Shaping a nanobody against the toxin HicA

The target was HicA, the toxin of a bacterial toxin-antitoxin pair. Its site combined parts of helices and strands with the adjoining loops, and the binder was a 126-residue nanobody. Every complex described here was a computed model, and every binding outcome a prediction from it rather than a measurement.

Target sequence: MDYSPKRLMKVLEENGWELDRIKSSHHIFKHSETGRTVPIPVHGNRDLGKGLFYKILKQTGINREDL

Starting nanobody: QVQLVESGGGLVQAGGSLRLSCAASGRTSSIKLIGWFRQAQGKEREFVATIFWVLEAIYYTNSVKGRFTISRDDATNTVYLQMNSLKPEDTAIYYCAARARYGTIPSSDADAYDYWGQGTQVTVSS

Folding the sequences together gives this model.
């Protein structure tokens, strides 16, 4: 199962989120219409893991059943 | 699929109030946002208000700010539009609409919405 930051960031972009800035190890995405932000930790090639990946989906209003 | 049923329309004197309801049924867990649009006789349909379900953002068109309030009841999958201080120019058919898919089209654009109710008439007399 692919729980990488790359996949998550692509899912976010498909759902109205865009990269706003990079702060330290975090890519900060912003929902363009609402202005909500969500940080994505990026540590080289390391996967986020299932738990964090799904937590971010929940925070951003993306149902994991729709992936 | 999602079904939407509006209710609460009617005839009211200027300065009065009405509360519209939009009851959603079907695959309601897929709903991302619900909005209200209106269409006056001889005019294009226009955006009134919208509420994002999970993101909890609310937007109003300028002419209704301070007079209309959109709210939701998660237990009943119902969205309300409380309309206070009604004016004759608020006369229109009011439509409830839902987006049940992900997308980037702005919530004020009718094309952002996949499902539409049949509409409820609101008539404000002077």
């Amino acid at each position: 199962m692919d729980y990488s930051p790359k996949r998550l960031m692509k899912v976010l972009e498909e759902n109205g989120w865009e990269l706003d800035r990079i702060k330290s190890s975090h890519h900060i995405f912003k929902h363009s219409e609402t202005g909500r932000t969500v940080p994505i930790p990026v540590h080289g090639n390391r996967d986020l893991g299932k738990g964090l990946f799904y937590k971010i989906l929940k925070q951003t209003g993306i149902n994991r059943e729709d992936l | 699929q999602v079904q939407l049923v509006e209710s609460g329309g009617g005839l009211v004197q200027a300065g009065g109030s009405l509360r519209l309801s939009c009851a959603a049924s079907g695959r309601t867990s897929s709903i991302k946002l619900i909005g209200w649009f209106r269409q006056a006789q001889g005019k294009e349909r226009e955006f009134v208000a919208t509420i994002f379900w999970v993101l909890e953002a609310i937007y109003y068109t300028n002419s209704v700010k301070g007079r209309f309030t959109i709210s939701r009841d998660d237990a009943t999958n119902t969205v309300y539009l409380q309309m206070n201080s009604l004016k004759p120019e608020d006369t229109a058919i009011y439509y409830c609409a839902a987006r049940a898919r992900y997308g980037t089209i702005p919530s004020s654009d009718a094309d952002a919405y996949d499902y539409w109710g049949q509409g409820t008439q609101v008539t404000v007399s002077s």

Residues are numbered sequentially along each chain, without an antibody numbering scheme, and all changes were in the nanobody.

In the starting model, CDR1 reached the target's N63 and D66. CDR2 lay across the target's W17, H31, E33, T34, R36, T60 and G61, while CDR3 touched its N15, E33, I62, N63 and D66. This design served as the first lead.

The first mutant changed Y to L at position 102 and S to Y at position 107, both in CDR3, and predicted binding was weaker. Y102 had hydrogen-bonded to the target's D66 and N63 backbone, and S107 to its E33. Leucine has no polar group and tyrosine is much bulkier than serine, so either could have hurt, but the mutant could not be placed reliably.

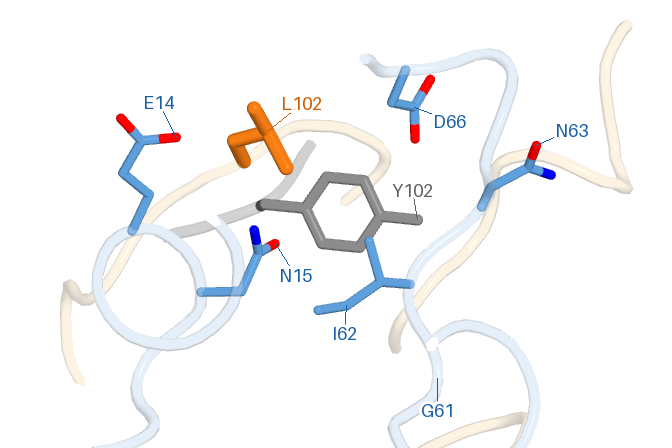
Y to L at position 102 near the target's N15, I62, N63 and D66, with the old side chain gray, the new one orange and target residues blue. Dashes in these pictures mark polar contacts in a single prediction; the text counts only contacts that most of the models share.

Changing L to A at position 55 in CDR2 and G to L at position 103 in CDR3 was predicted to weaken binding. L55 had rested against the target's W17, H31 and T60, while G103 only grazed its N15. The modelled arrangement was uncertain, leaving both lost hydrophobic contact and added bulk in CDR3 as possible causes.

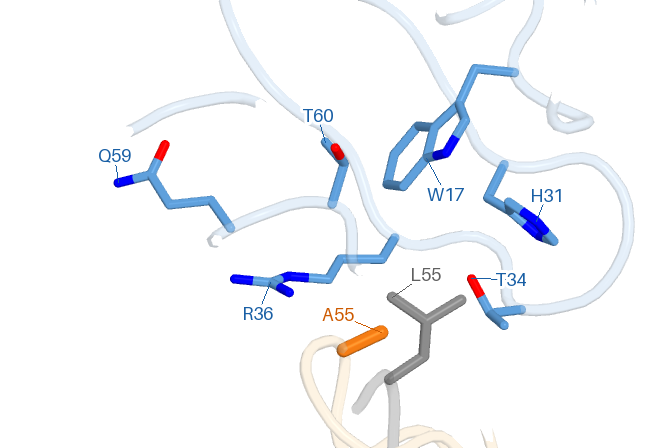
L to A at position 55, with the target's W17, H31, T34, R36 and T60.

With Y to H at position 59 in CDR2 and S to D at position 107, predicted affinity was lower. Both original residues had hydrogen-bonded to the target's E33, Y59 to its backbone. Aspartate would bring a negative charge beside that glutamate, although there was no dependable model in which to check for repulsion.

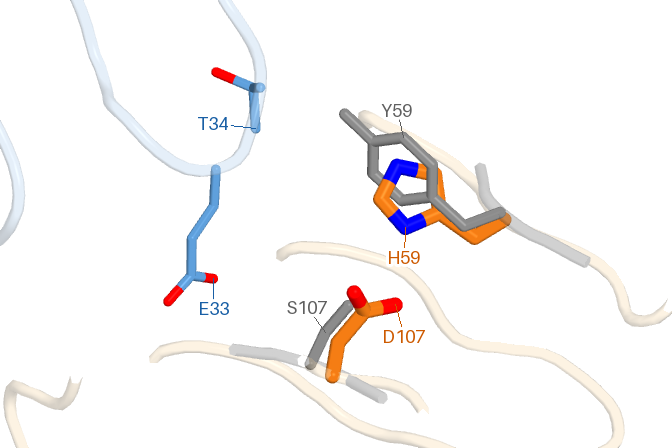
Y to H at position 59 and S to D at position 107, beside the target's E33 and T34.

The next mutant combined Y to F at position 59 with A to R at position 100 in CDR3, and predicted binding was stronger. F59 gave up the hydrogen bond and lay against the target's E33 and T34. Where alanine had made no lasting contact, R100 formed a backbone hydrogen bond to the target's N63 and a salt bridge with D66, a natural partner for arginine. The nanobody's K32 left D66 for G61 and N63, and S30 took over from S29 in bonding to N63. Both changes entered the current lead.

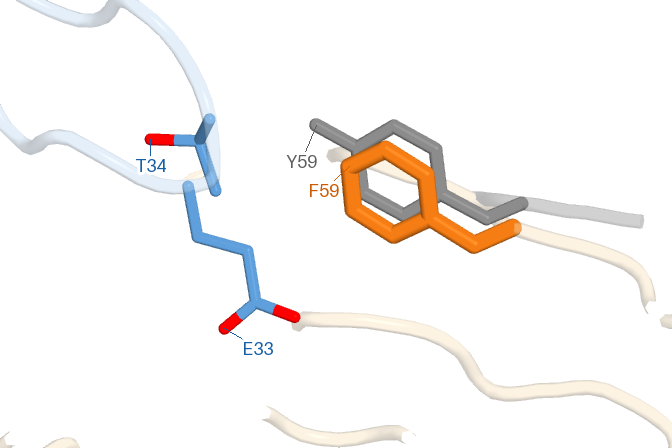
Y to F at position 59, next to the target's E33 and T34.

T to K at position 104 and S to E at position 108, both in CDR3, left predicted binding about the same. Position 104 had brushed the target's E13, E14 and G16, and as lysine brushed only E13, forming no salt bridge. Position 108 stayed at the fringe of the target's E33. Such marginal contacts probably explained the indifference to charge, and the lead was kept.

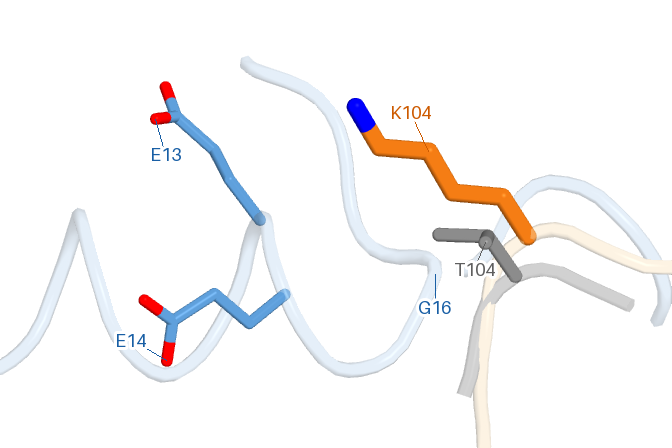
T to K at position 104, near the target's E13, E14 and G16.

A mutant with L to G at position 55 and G to A at position 103 scored far below the current lead. L55 had touched the target's W17, H31, T34, R36 and T60, and G103 had shared a main-chain hydrogen bond with its G16. No trustworthy complex emerged. Glycine would leave the leucine's patch bare, and even a methyl group at 103 might disturb a close backbone approach.

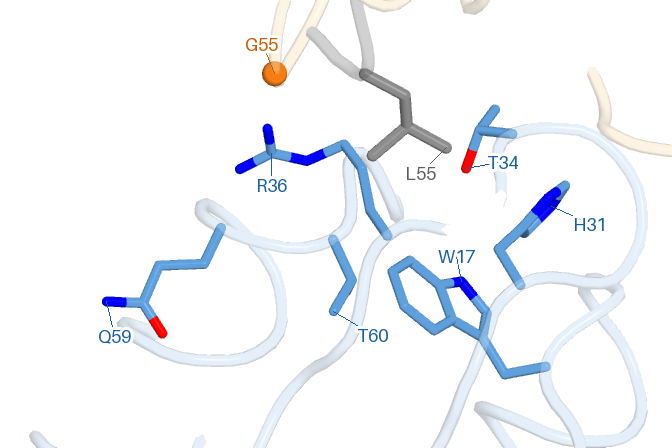
L to G at position 55, facing the target's W17, H31, T34, R36 and T60.

Two CDR2 changes, V to G at position 54 and E to P at position 56, were predicted to weaken binding. V54 had covered the target's G61, and E56 had just reached its R36. Removing a nonpolar side chain and constraining the backbone nearby might have reshaped the loop, but the model was too uncertain to say.

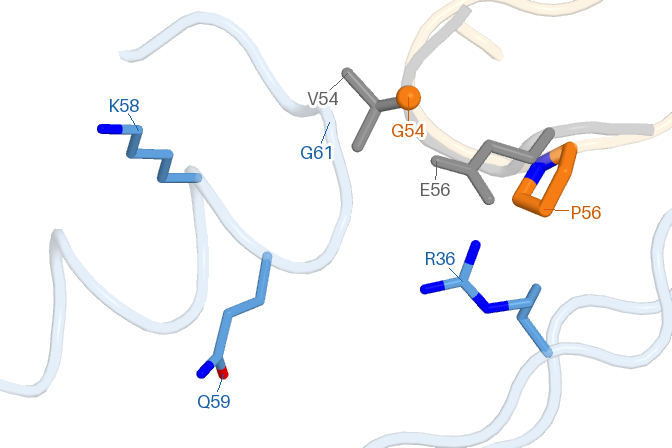
V to G at position 54 and E to P at position 56, with the target's R36, Q59 and G61.

Predicted affinity was much lower after F to L at position 52 and L to E at position 55, both in CDR2. F52 had lain against the target's E33 and T34. The mutant had no well-defined position on the target, but putting a carboxylate against W17 and its neighbours would plausibly be costly, even with the target's R36 nearby.

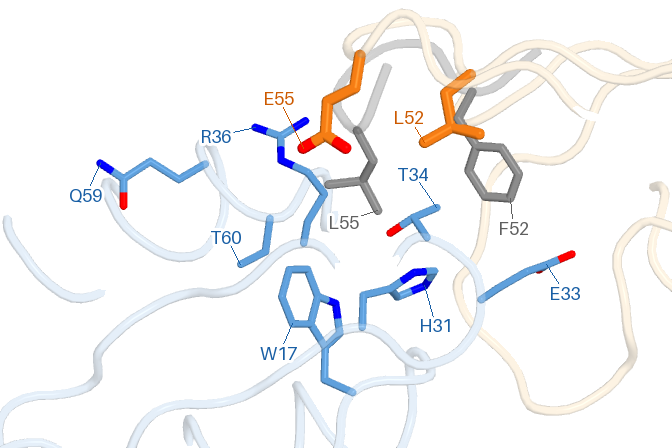
F to L at position 52 and L to E at position 55, laid onto the earlier pose beside the target's W17, H31, E33, T34 and R36.

The following mutant carried L to V at position 33 in CDR1, E to D at position 56, T to K at position 104 and D to N at position 109 in CDR3. It scored above the current lead. Positions 33 and 109 made no steady contact before or after, while 56 and 104 still only skimmed the target's R36 and E13. Elsewhere, the nanobody's R99 gained a salt bridge with the target's E33 and Y102 met its H31, while G103 lost its bond to G16. The benefit may have been indirect, and all four changes were carried forward.

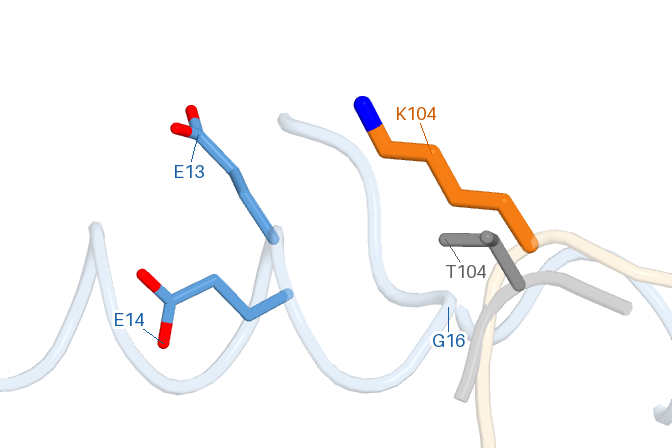
T to K at position 104, shown with the target's E13, E14 and G16.

L to F at position 55 with S to R at position 107 was predicted to weaken binding greatly. The leucine had nestled by the target's W17 and H31, and the serine had bonded to its E33. Phenylalanine preserves hydrophobicity and arginine could in principle pair with E33, yet the complex could not be modelled with confidence. Size and shape may have mattered more than chemical class.

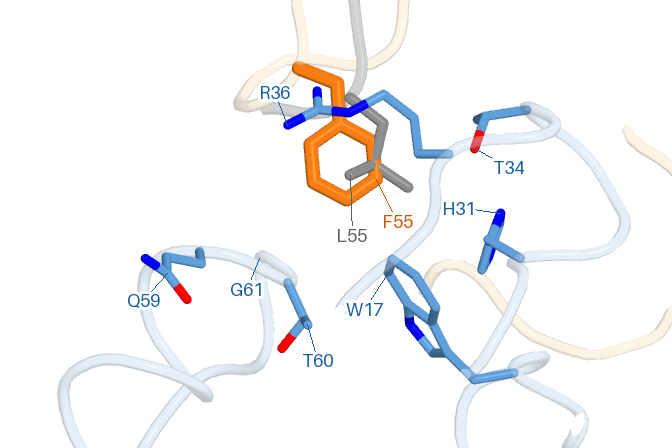
L to F at position 55, among the target's W17, H31, T34, R36 and T60.

In CDR1, S to T at position 29 and S to R at position 30 made no appreciable difference to predicted affinity. Position 29 remained out of steady contact. R30 replaced a glancing touch on the target's N63 with a salt bridge to D66, but ion pairs exposed to water often contribute little, which may have applied here. Neither change was kept.

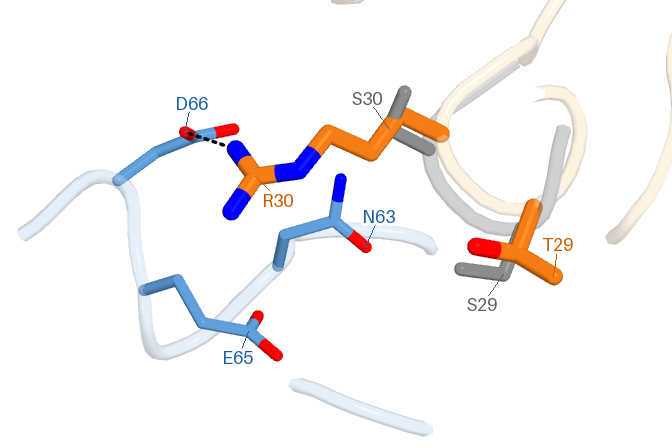
S to T at position 29 and S to R at position 30, near the target's N63, E65 and D66.

With W to I at position 53 in CDR2 and Y to N at position 102, predicted binding was much stronger. Neither residue at 53 made steady contact with the target. Y102 had leaned on the target's H31 and G61, whereas N102 kept H31 and formed a main-chain hydrogen bond with G16. A smaller polar residue may have let CDR3 settle closer, though losing the tryptophan could also have helped CDR2. This mutant became the current lead.

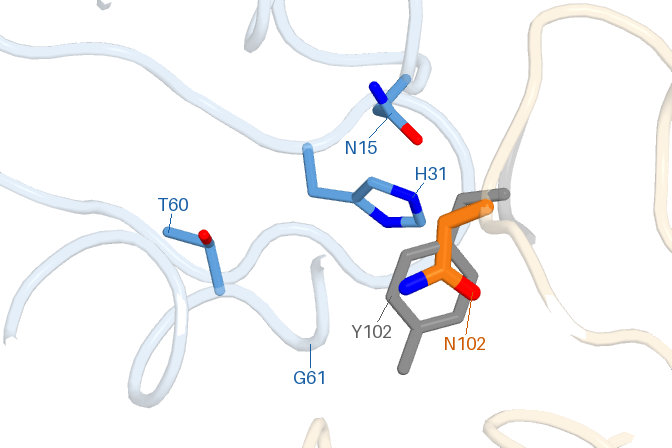
Y to N at position 102, with the target's N15, H31, T60 and G61.

S to P at position 30 and S to E at position 107 gave much lower predicted affinity. P30 retained the serine's backbone hydrogen bond to the target's N63. E107 kept its backbone bond to the target's E33 but lost the side-chain one and set two negative charges close together. That repulsion was the likelier cause, though proline's effect was not tested separately.

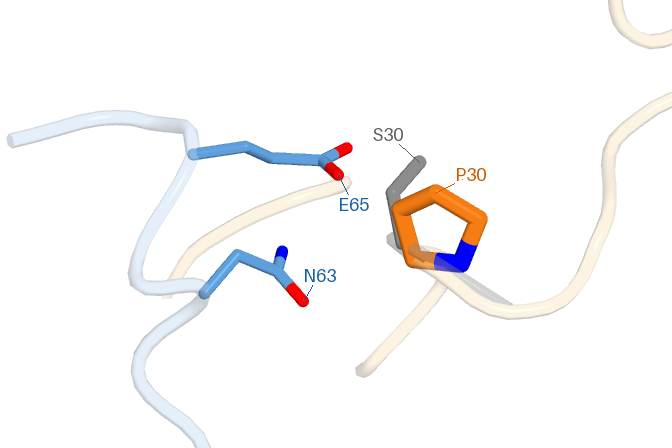
S to P at position 30, beside the target's N63 and E65.

K to N at position 32 in CDR1, together with S to E at position 108, was predicted to strengthen binding. K32 had touched the target's G61 and hydrogen-bonded to N63, whereas the shorter N32 bonded directly to the G61 backbone. E108, like the serine, hardly reached the target's E33. The nanobody's N102 now engaged the target's N63 backbone, and V54 gained contact with its Q59. Amides suit exposed main chain, which may explain the gain, and both changes joined the lead.

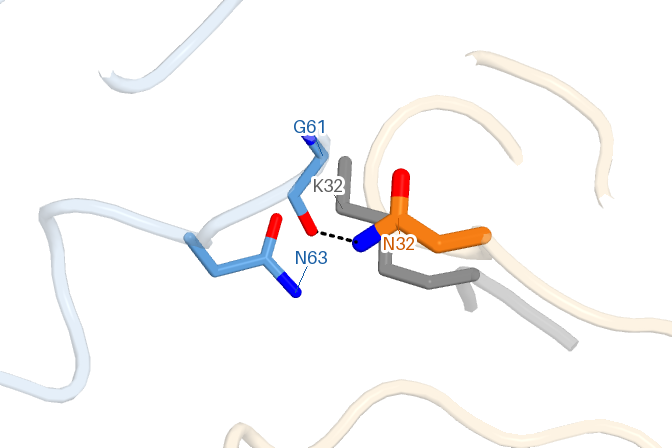
K to N at position 32, next to the target's G61 and N63.

The mutant with N to L at position 32 and N to V at position 102 scored below the current lead. L32 still touched the target's G61 but lost the hydrogen bond. V102 left N63 for the target's H31 and G61, bonding to the latter through its main chain. A new salt bridge from the nanobody's R101 to the target's D66 apparently did not make up for losing both amides and several CDR2 contacts.

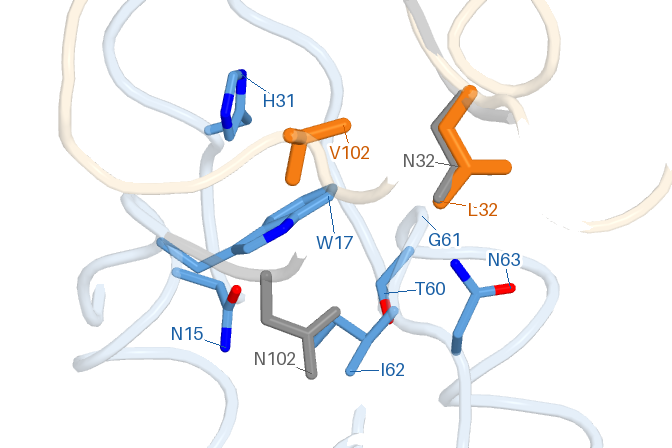
N to L at position 32 and N to V at position 102, with the old binder laid onto the new pose near the target's H31, G61 and N63.

Predicted binding was far weaker with F to Y at position 52 and A to P at position 57, both in CDR2. Y52 kept the contacts with the target's H31, E33 and T34 and added a hydrogen bond to E33, while P57 touched T34 as alanine had. However, the nanobody's D56 lost its backbone bond to the target's R36, V54 left Q59, and N102 lost its bond to N63. Either the hydroxyl or the proline may have shifted the fit.

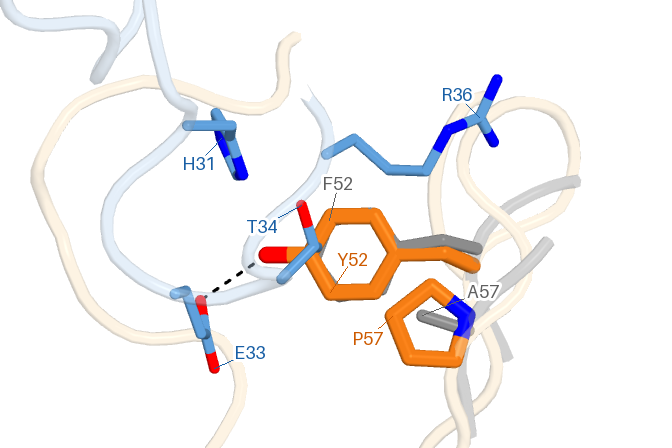
F to Y at position 52 and A to P at position 57, with the target's H31, E33, T34 and R36.

Another mutant combined L to S at position 55, F to L at position 59, K to L at position 104 and E to D at position 108, and its predicted affinity was far lower. S55 held only the target's R36, abandoning W17, H31, T34 and T60, and L59 lost T34. L104 moved from the target's N15 and G16 to E14 and N15, while position 108 stayed marginal. The uncovered patch at 55 seemed the main cost, though it was not isolated.

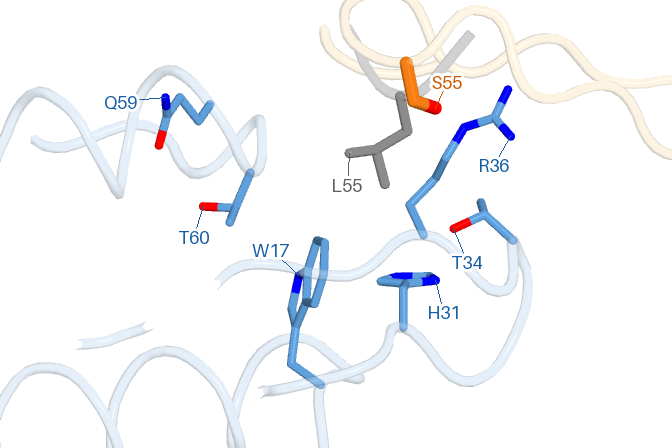
L to S at position 55, opposite the target's W17, H31, T34, R36 and T60.

The best design overall was the lead that had acquired N32 and E108. It also carried V33, I53, D56, F59, R100, N102, K104 and N109. Its predicted binding was much stronger than that of the start, and its interface was modelled with confidence.

Final nanobody: QVQLVESGGGLVQAGGSLRLSCAASGRTSSINVIGWFRQAQGKEREFVATIFIVLDAIFYTNSVKGRFTISRDDATNTVYLQMNSLKPEDTAIYYCAARRRNGKIPSENADAYDYWGQGTQVTVSS

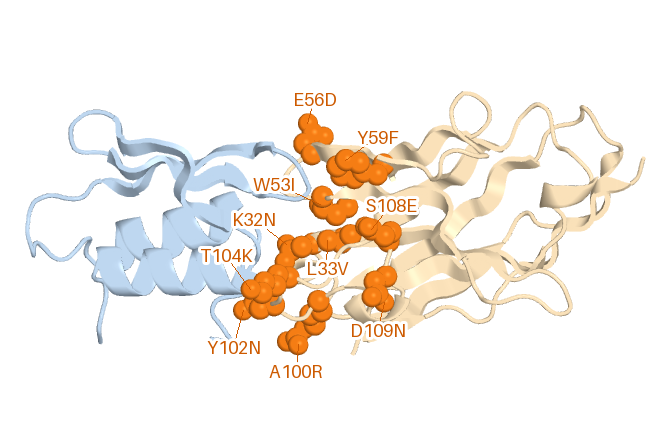
The whole final complex, with the target pale blue, the nanobody pale orange and side chains that differ from the start as orange spheres.

Against HicA, the predictions favored a closely fitted, largely nonpolar CDR2. Its centre was leucine at 55, covering the target's W17, H31, T34, R36 and T60, supported by F52, V54, A57 and F59. Around it they favored compact polar residues: asparagines at 32 and 102 for the target's G61 and N63 backbone, serine at 107 for its E33, and glycine at 103 beside its N15. Backbone bonds from the nanobody's S30 and R100 to N63 and from D56 to R36 also held the modelled interface, while positions 104 and 108 tolerated charge.

The predictions argued against replacing L55, S107 or G103, since every mutant that did so lost ground, always in company with other changes. They also disfavored an acid at 107, swapping both asparagines for hydrophobic residues, and the combinations that put proline in CDR2. An extra salt bridge or hydrogen bond did not reliably raise predicted affinity, particularly when the surrounding fit was disturbed.